Interviewer: The target is a STAS/SEC14 domain-containing protein from Flavobacterium.

Target sequence: MNIVITAENRDDYLFVVSKGEIESSQELAVHAGMIYEEFMKYAPKKVLIYQLETTFPTELSAYLTLVNHYIENFSNEAISAKVAVVIAEEYKEIGEFWETVCTNRGFLYHSFTDLDKAERWLLK

Starting nanobody, numbered sequentially: EVQLVESGGGLVQPGGSLRLSCTTSTSIFSLSTLGWYRQAPGKQRELVASIYSNGRAKYADSMKGRFTISRDNARNTVFLEMNNLTTEDTAVYYCNARLYASFPLPLEYWGQGTQVTVSS

Modelled complex:
């Protein structure tokens, strides 16, 4: 796994860039944890996660493993920040899946394929 | 229900060493970032070290060089090896597991803690 996460604390939001290849449930969890560590450094109210250069597993089983664990052990007390995610068009359905999971649980989370649209939504 | 079971704490003399162990379920171990935190009386709980499921370790700056975190995948166990201990290392040490389904969806589990006392 060769994932690089960088963060820039901008005036209006934390800008997080993710690059690399994610191939499994384990790597999905590591990737999310690396982003969380950047988030904890700044404790921002708004986060834009730019992952147009990140590839994701296409097999549904990778995501179901994580979702089943989360559902069985659910907690409402994760993160209070507003989150916009920018994902490559070929992974649009994956982005929409996570948006549905997060939104159904009351998190301010939306997935986009266009950076400008993501930024406009985030700054509302 | 997920359980984290710590062991290995106790009384040790200054300059001594201890190894803490934490065991958890297979599903939590294989996907989780595991960590050790400590809390001295009257102080906030602080990170000591964490280790990703892929074996990459991170240490708090103040612990670098004296403490080593490692994982044994065959036994679903994470270790903290503590060397050259001082009285300032006296604290309750907690095992932590974090599983991230997605960035805003962490699950977090804590052990009950194990006491480490460094005293002559």
């Amino acid at each position: 796994m060769n994932i690089v996460i960088t963060a820039e604390n901008r005036d209006d939001y934390l800008f997080v860039v993710s690059k690399g290849e994610i191939e499994s449930s384990q790597e999905l969890a590591v990737h999310a944890g690396m982003i969380y560590e950047e988030f904890m450094k700044y404790a921002p109210k708004k986060v834009l996660i730019y992952q147009l250069e990140t590839t994701f597993p296409t097999e549904l089983s990778a995501y179901l493993t994580l979702v089943n664990h989360y559902i069985e052990n659910f907690s409402n007390e994760a993160i209070s920040a507003k989150v916009a995610v920018v994902i490559a068009e070929e992974y649009k359905e994956i982005g929409e899946f996570w948006e549905t999971v997060c939104t159904n649980r009351g998190f301010l989370y939306h997935s986009f394929t266009d950076l400008d649209k993501a930024e406009r939504w985030l700054l509302k | 229900e997920v359980q984290l079971v710590e062991s290995g704490g106790g009384l040790v003399q200054p300059g001594g060493s201890l190894r803490l162990s934490c065991t958890t379920s297979t599903s939590i171990f294989s996907l989780s970032t595991l960590g050790w935190y400590r809390q001295a009386p009257g102080k906030q709980r602080e990170l000591v070290a964490s280790i990703y499921s892929n074996g990459r370790a991170k240490y708090a700056d103040s612990m670098k060089g004296r403490f080593t975190i490692s994982r044994d995948n065959a036994r679903n166990t994470v270790f903290l090896e503590m060397n050259n201990l001082t009285t300032e290392d006296t604290a309750v040490y907690y095992c932590n597991a974090r599983l991230y389904a997605s960035f805003p969806l962490p699950l977090e589990y804590w052990g009950q803690g194990t006491q480490v006392t460094v005293s002559s």

Designer: All structures and outcomes here are computed predictions, with no experimental check.

Interviewer: True or false: S30N+L31F+L99R+S102E would boost the binder's predicted affinity.

Designer: False; it goes down. Neither the starting binder nor this CDR1 and CDR3 variant docks convincingly, so contacts cannot explain the drop. We keep the starting sequence.

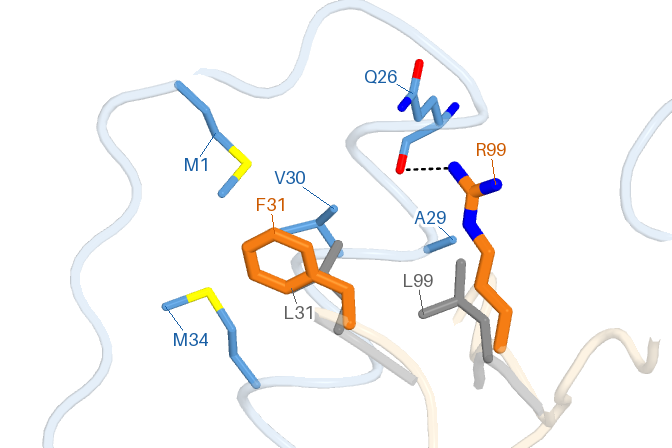
L31F and L99R near target M1, Q26, A29, V30 and M34, with the old binder overlaid on the new pose, old side chains gray, new ones orange and target residues blue. Only one of the repeated predictions is pictured each time, with dashes for its possible hydrogen bonds; the discussion ignores those that don't recur across predictions.

Interviewer: Would P106W make the binder better?

Designer: Probably, yes, and by a lot. A well-defined pose appears, with W106 in CDR3 against target Y36. Tryptophan offers a broad nonpolar surface, and removing proline frees the backbone; either might help the loop settle. This becomes the parent sequence.

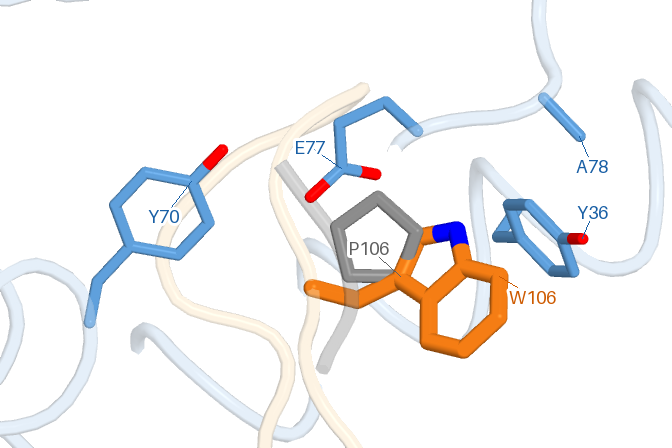
P106W near target Y36, Y70, E77 and A78.

Interviewer: Can S102G+W106P out-bind the parent sequence?

Designer: No, it is predicted to fall far short. Proline still touches target Y36, while G102 trades packing on target W98 for a backbone hydrogen bond. Binder L105 loses W98, and binder Y52 loses its hydrogen bonds to the backbone of target G33 and M34. Given the previous step, I suspect the proline, though glycine may contribute.

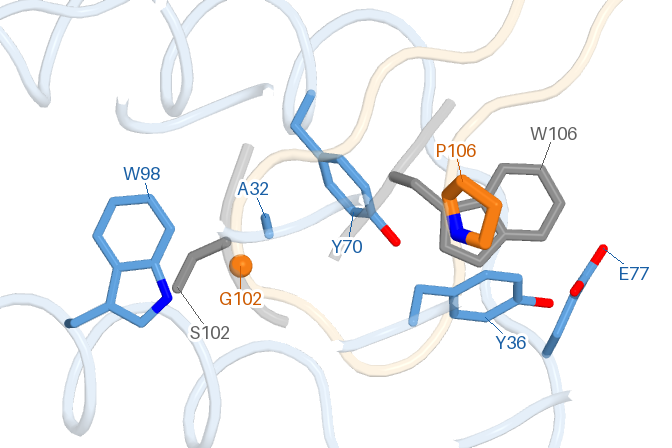
W106P and S102G near target A32, Y36, Y70, E77 and W98.

Interviewer: Gain, loss or no change from L105F?

Designer: A large predicted loss. This CDR3 leucine sits against target Y70, W98, C102 and F107. Phenylalanine keeps those and adds V101, but binder P104 loses target F107, and binder Y52 again loses its hydrogen bonds. The larger ring may fit only by displacing its neighbors.

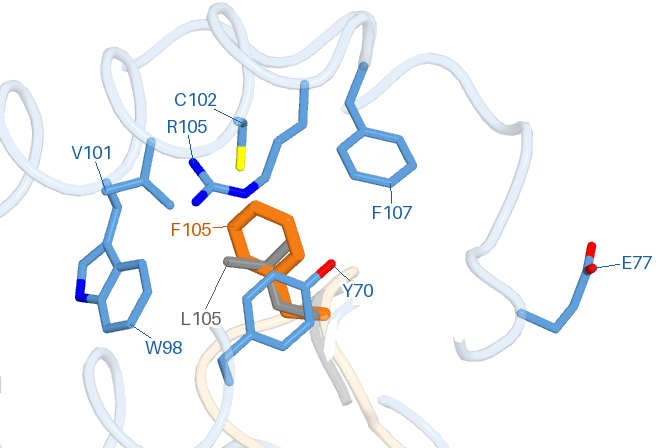
L105F near target Y70, W98, V101, C102 and F107.

Interviewer: Would L105Y count as affinity maturation?

Designer: No, it sharply erodes predicted affinity. Tyrosine keeps target Y70 and F107 but swaps W98 and C102 for A78, and binder Y109 loses its hydrogen bond to target N73. Both aromatic replacements suggest a space better suited to leucine's smaller, branched shape.

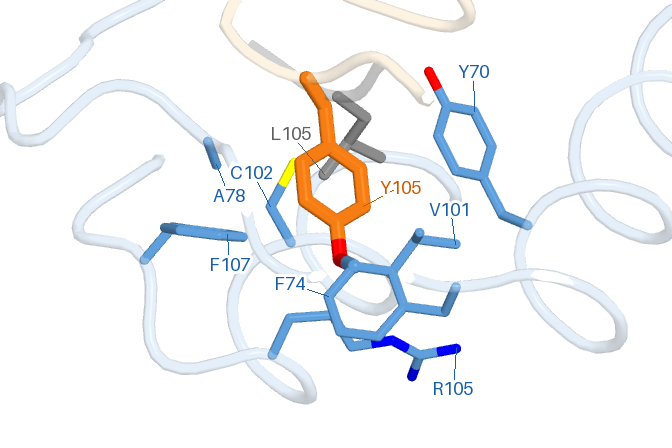
L105Y near target Y70, F74, A78, V101, C102 and F107.

Interviewer: Does S102K+F103E bind less or more avidly than the parent sequence?

Designer: Far less avidly, by prediction, with no reliable pose. In the parent sequence, S102 touches target W98, and F103 nestles among target I35, Y36, F39, V47, I49, I79 and V83. Burying a charge in that hydrophobic pocket should be costly, though the lysine could also hurt.

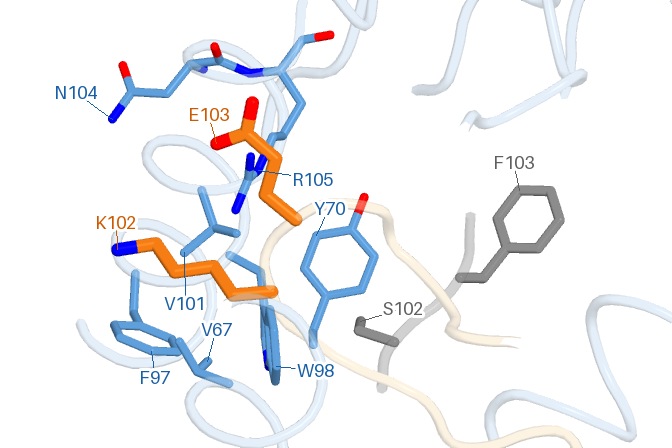
F103E and S102K, overlaid on the earlier pose, near target Y70, F97, W98 and V101.

Interviewer: True or false: S53R would raise predicted affinity.

Designer: False; it drops steeply, and the pose becomes uncertain. S53 in CDR2 lies against target Q26, hydrogen bonding through its side chain and backbone. A long, charged arginine may not fit at such close quarters.

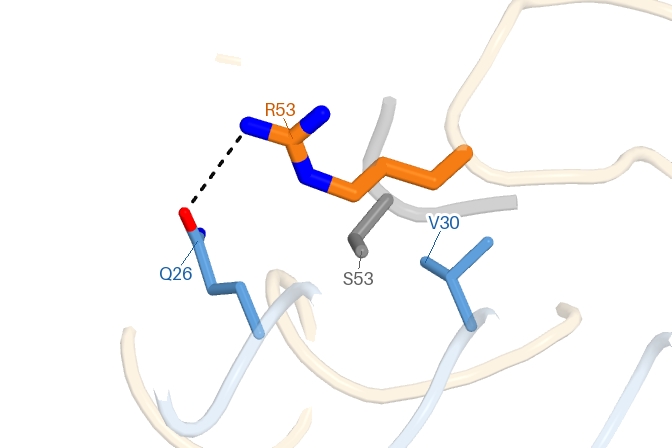
S53R near target Q26 and V30.

Interviewer: Would Y100I+S102P improve the binder?

Designer: Probably not; it looks much worse. Isoleucine keeps the tyrosine's contacts with target A32, G33 and Y36, and proline adds target L66 and a backbone hydrogen bond to W98. Yet binder Y52 loses its hydrogen bonds, and binder L105 loses target C102. Either mutation might distort CDR3.

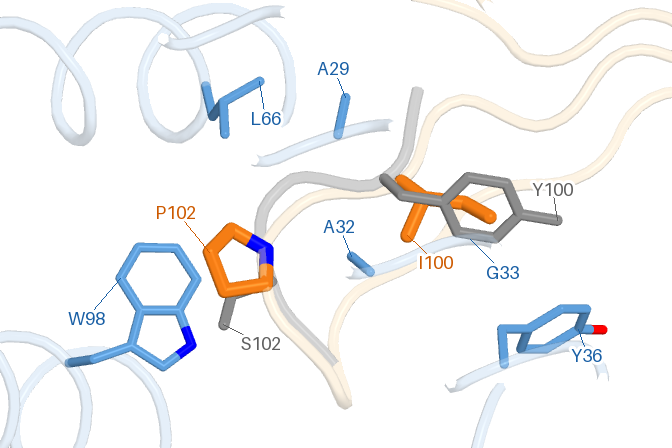
Y100I and S102P near target A32, G33, Y36, L66 and W98.

Interviewer: Can L31P+Y100F+P104G+Y109F bind more tightly than the parent sequence?

Designer: No, the prediction falls far short, without a trustworthy pose. Binder L31 normally touches target S25 and Q26, while binder P104 meets target I79, F107 and Y109. The binder's own Y109 hydrogen bonds to target N73. Removing tyrosine hydroxyls and changing the stiffness of two loops could each matter.

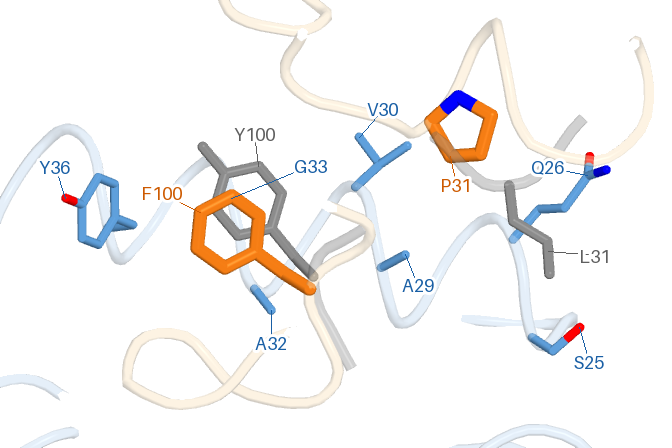
Y100F and L31P near target S25, Q26, A32, G33 and Y36.

Interviewer: Gain, loss or no change from S53L+R98S+L99S+Y100Q?

Designer: A heavy predicted loss, with no dependable pose. In the parent sequence, R98 only grazes target Y36, but L99 rests on target H69 and Y100 covers target A32, G33 and Y36. Polar replacements remove packing surface, while leucine at 53 may crowd target Q26. No single cause is isolated.

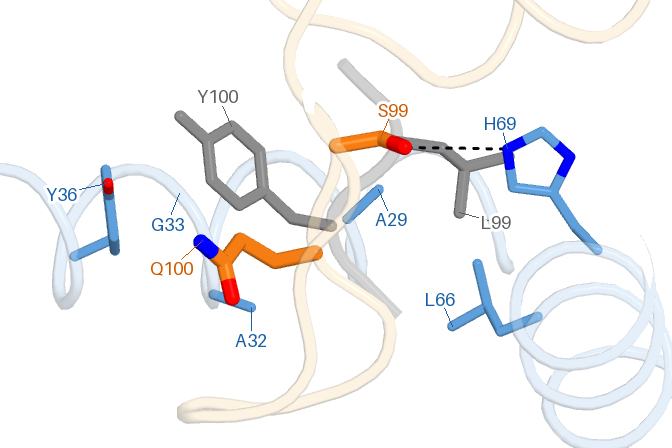
Y100Q and L99S near target A32, G33, Y36 and H69.

Interviewer: Is R56K+F103R an affinity-maturing change?

Designer: No, predicted affinity erodes badly, and docking is uncertain. R56K is a conservative CDR2 swap at a residue that just brushes target M34. The likelier cause is F103R, which replaces the hydrophobic pocket's occupant with a charge, this time positive.

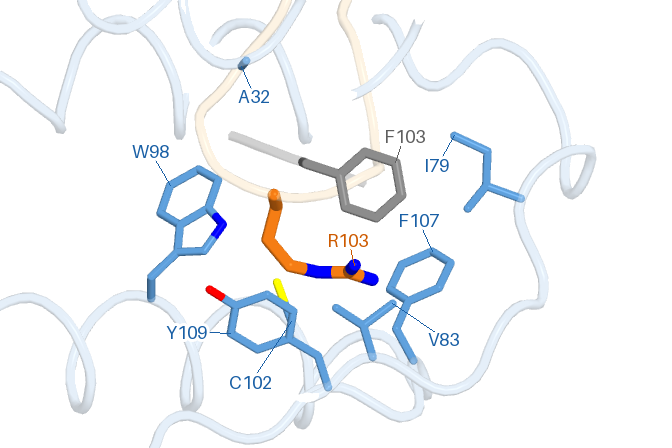
F103R near target I79, V83, F107 and Y109.

Interviewer: Does P104V+L107N bind less or more avidly?

Designer: More avidly, in the prediction. Valine keeps target I79 and Y109 but loses F107; asparagine keeps target Y70 but loses packing on N73. Elsewhere, binder A101 gains target L66 and binder F103 gains target A32, although binder Y52 loses its bond to M34. CDR3 may seat better, but neither mutation earns sole credit. This is the new parent sequence.

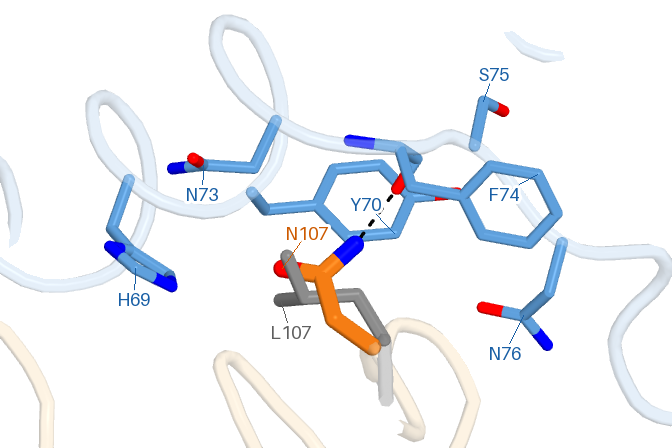
L107N near target H69, Y70, N73 and F74.

Interviewer: True or false: L34M+S53A+V104P+W106L would boost predicted affinity.

Designer: True, it goes up, and all four carry forward. Binder residue 34, in CDR1, makes no steady target contact before or after. A53 still touches target Q26, without the backbone hydrogen bond. P104 regains target F107, and L106 keeps target Y36, so tryptophan appears dispensable there. Binder A101 adds target Y70, but binder R98 loses a hydrogen bond to Y36. The contacts don't reveal which mutation helps.

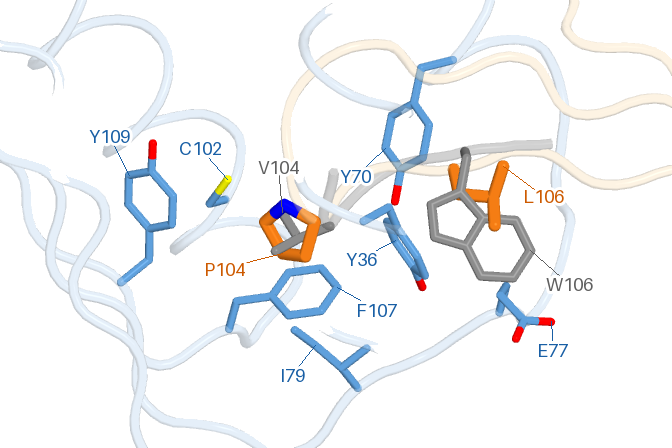
V104P and W106L near target Y36, Y70, I79, F107 and Y109.

Interviewer: Would A53D+N107S make a better binder?

Designer: Probably not; it looks far worse. In the parent sequence, N107 now hydrogen bonds to the backbone of target H69 and Y70 and lies against Y70 and N73. The shorter serine bonds to Y70 and N73 instead and loses packing on Y70. D53 regains a backbone bond to target Q26, but neighboring binder N54 loses target V30. Binder Y52 recovers its bonds to target G33 and M34, so those alone don't ensure a better prediction.

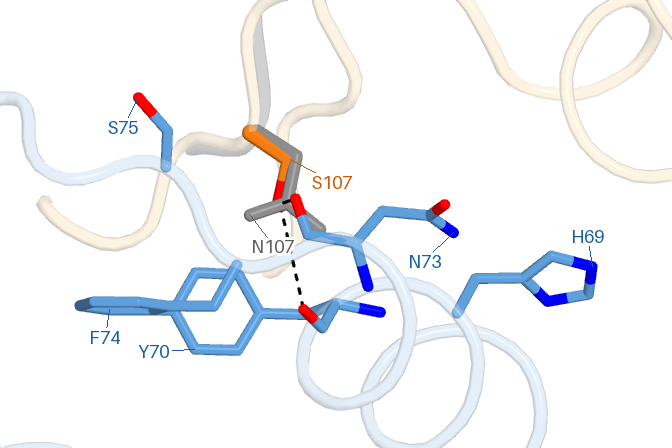
N107S near target H69, Y70, N73 and F74.

Interviewer: Can L99F+F103R+L105W+L106Y out-bind the parent sequence?

Designer: No, it is predicted to fall far short, with no credible pose. Aromatics replace the leucines touching target H69, Y36 and the W98 patch. Charge at 103 and bulk at 105 both echo earlier losses, though their effects can't be separated here.

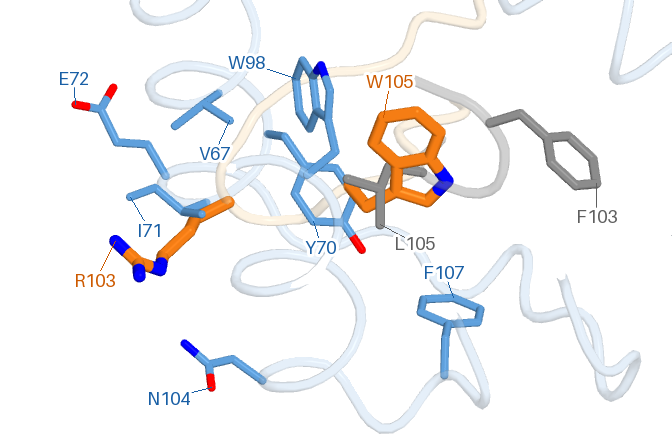
L105W and F103R, overlaid on the earlier pose, near target Y70, I71, W98 and F107.

Interviewer: Which design comes out best?

Designer: The one from the L34M+S53A+V104P+W106L step. It differs from the start by L34M+S53A+P106L+L107N and is predicted to bind far better, with a confident interface.

Final sequence: EVQLVESGGGLVQPGGSLRLSCTTSTSIFSLSTMGWYRQAPGKQRELVASIYANGRAKYADSMKGRFTISRDNARNTVFLEMNNLTTEDTAVYYCNARLYASFPLLNEYWGQGTQVTVSS

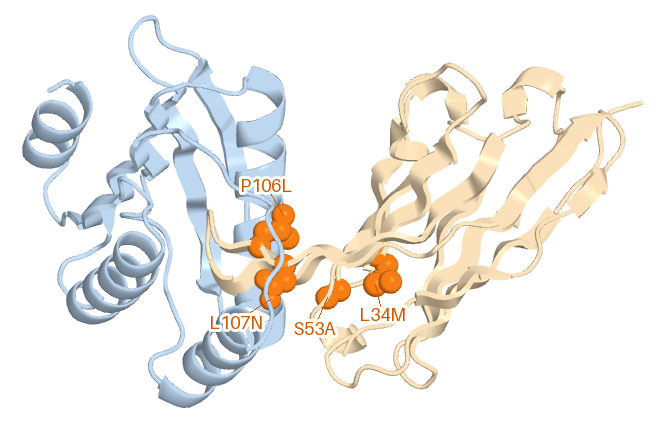
The final complex, with the target pale blue, the binder pale orange and side chains that differ from the start as orange spheres.

Interviewer: What does this target want from a binder?

Designer: The predictions favor a largely hydrophobic CDR3. Binder F103 fills the pocket of target I35, Y36, F39, I49, I79 and V83, and L105 fits against target Y70, W98, V101, C102 and F107. Around them, binder Y100 and leucine or tryptophan at 106 meet target Y36, and proline or valine at 104 meets target I79. At 107, asparagine offers an amide to the target backbone at H69 and Y70.

In CDR2, they favor serine or alanine at 53 beside target Q26, while binder Y52 hydrogen bonds to target E37 and binder K58 forms a salt bridge with it.

They disfavor aromatics at 105 and arginine at 53. Charge at 103, replacing S102 and restoring proline at 106 also look unfavorable, though those appear only in combination with other mutations.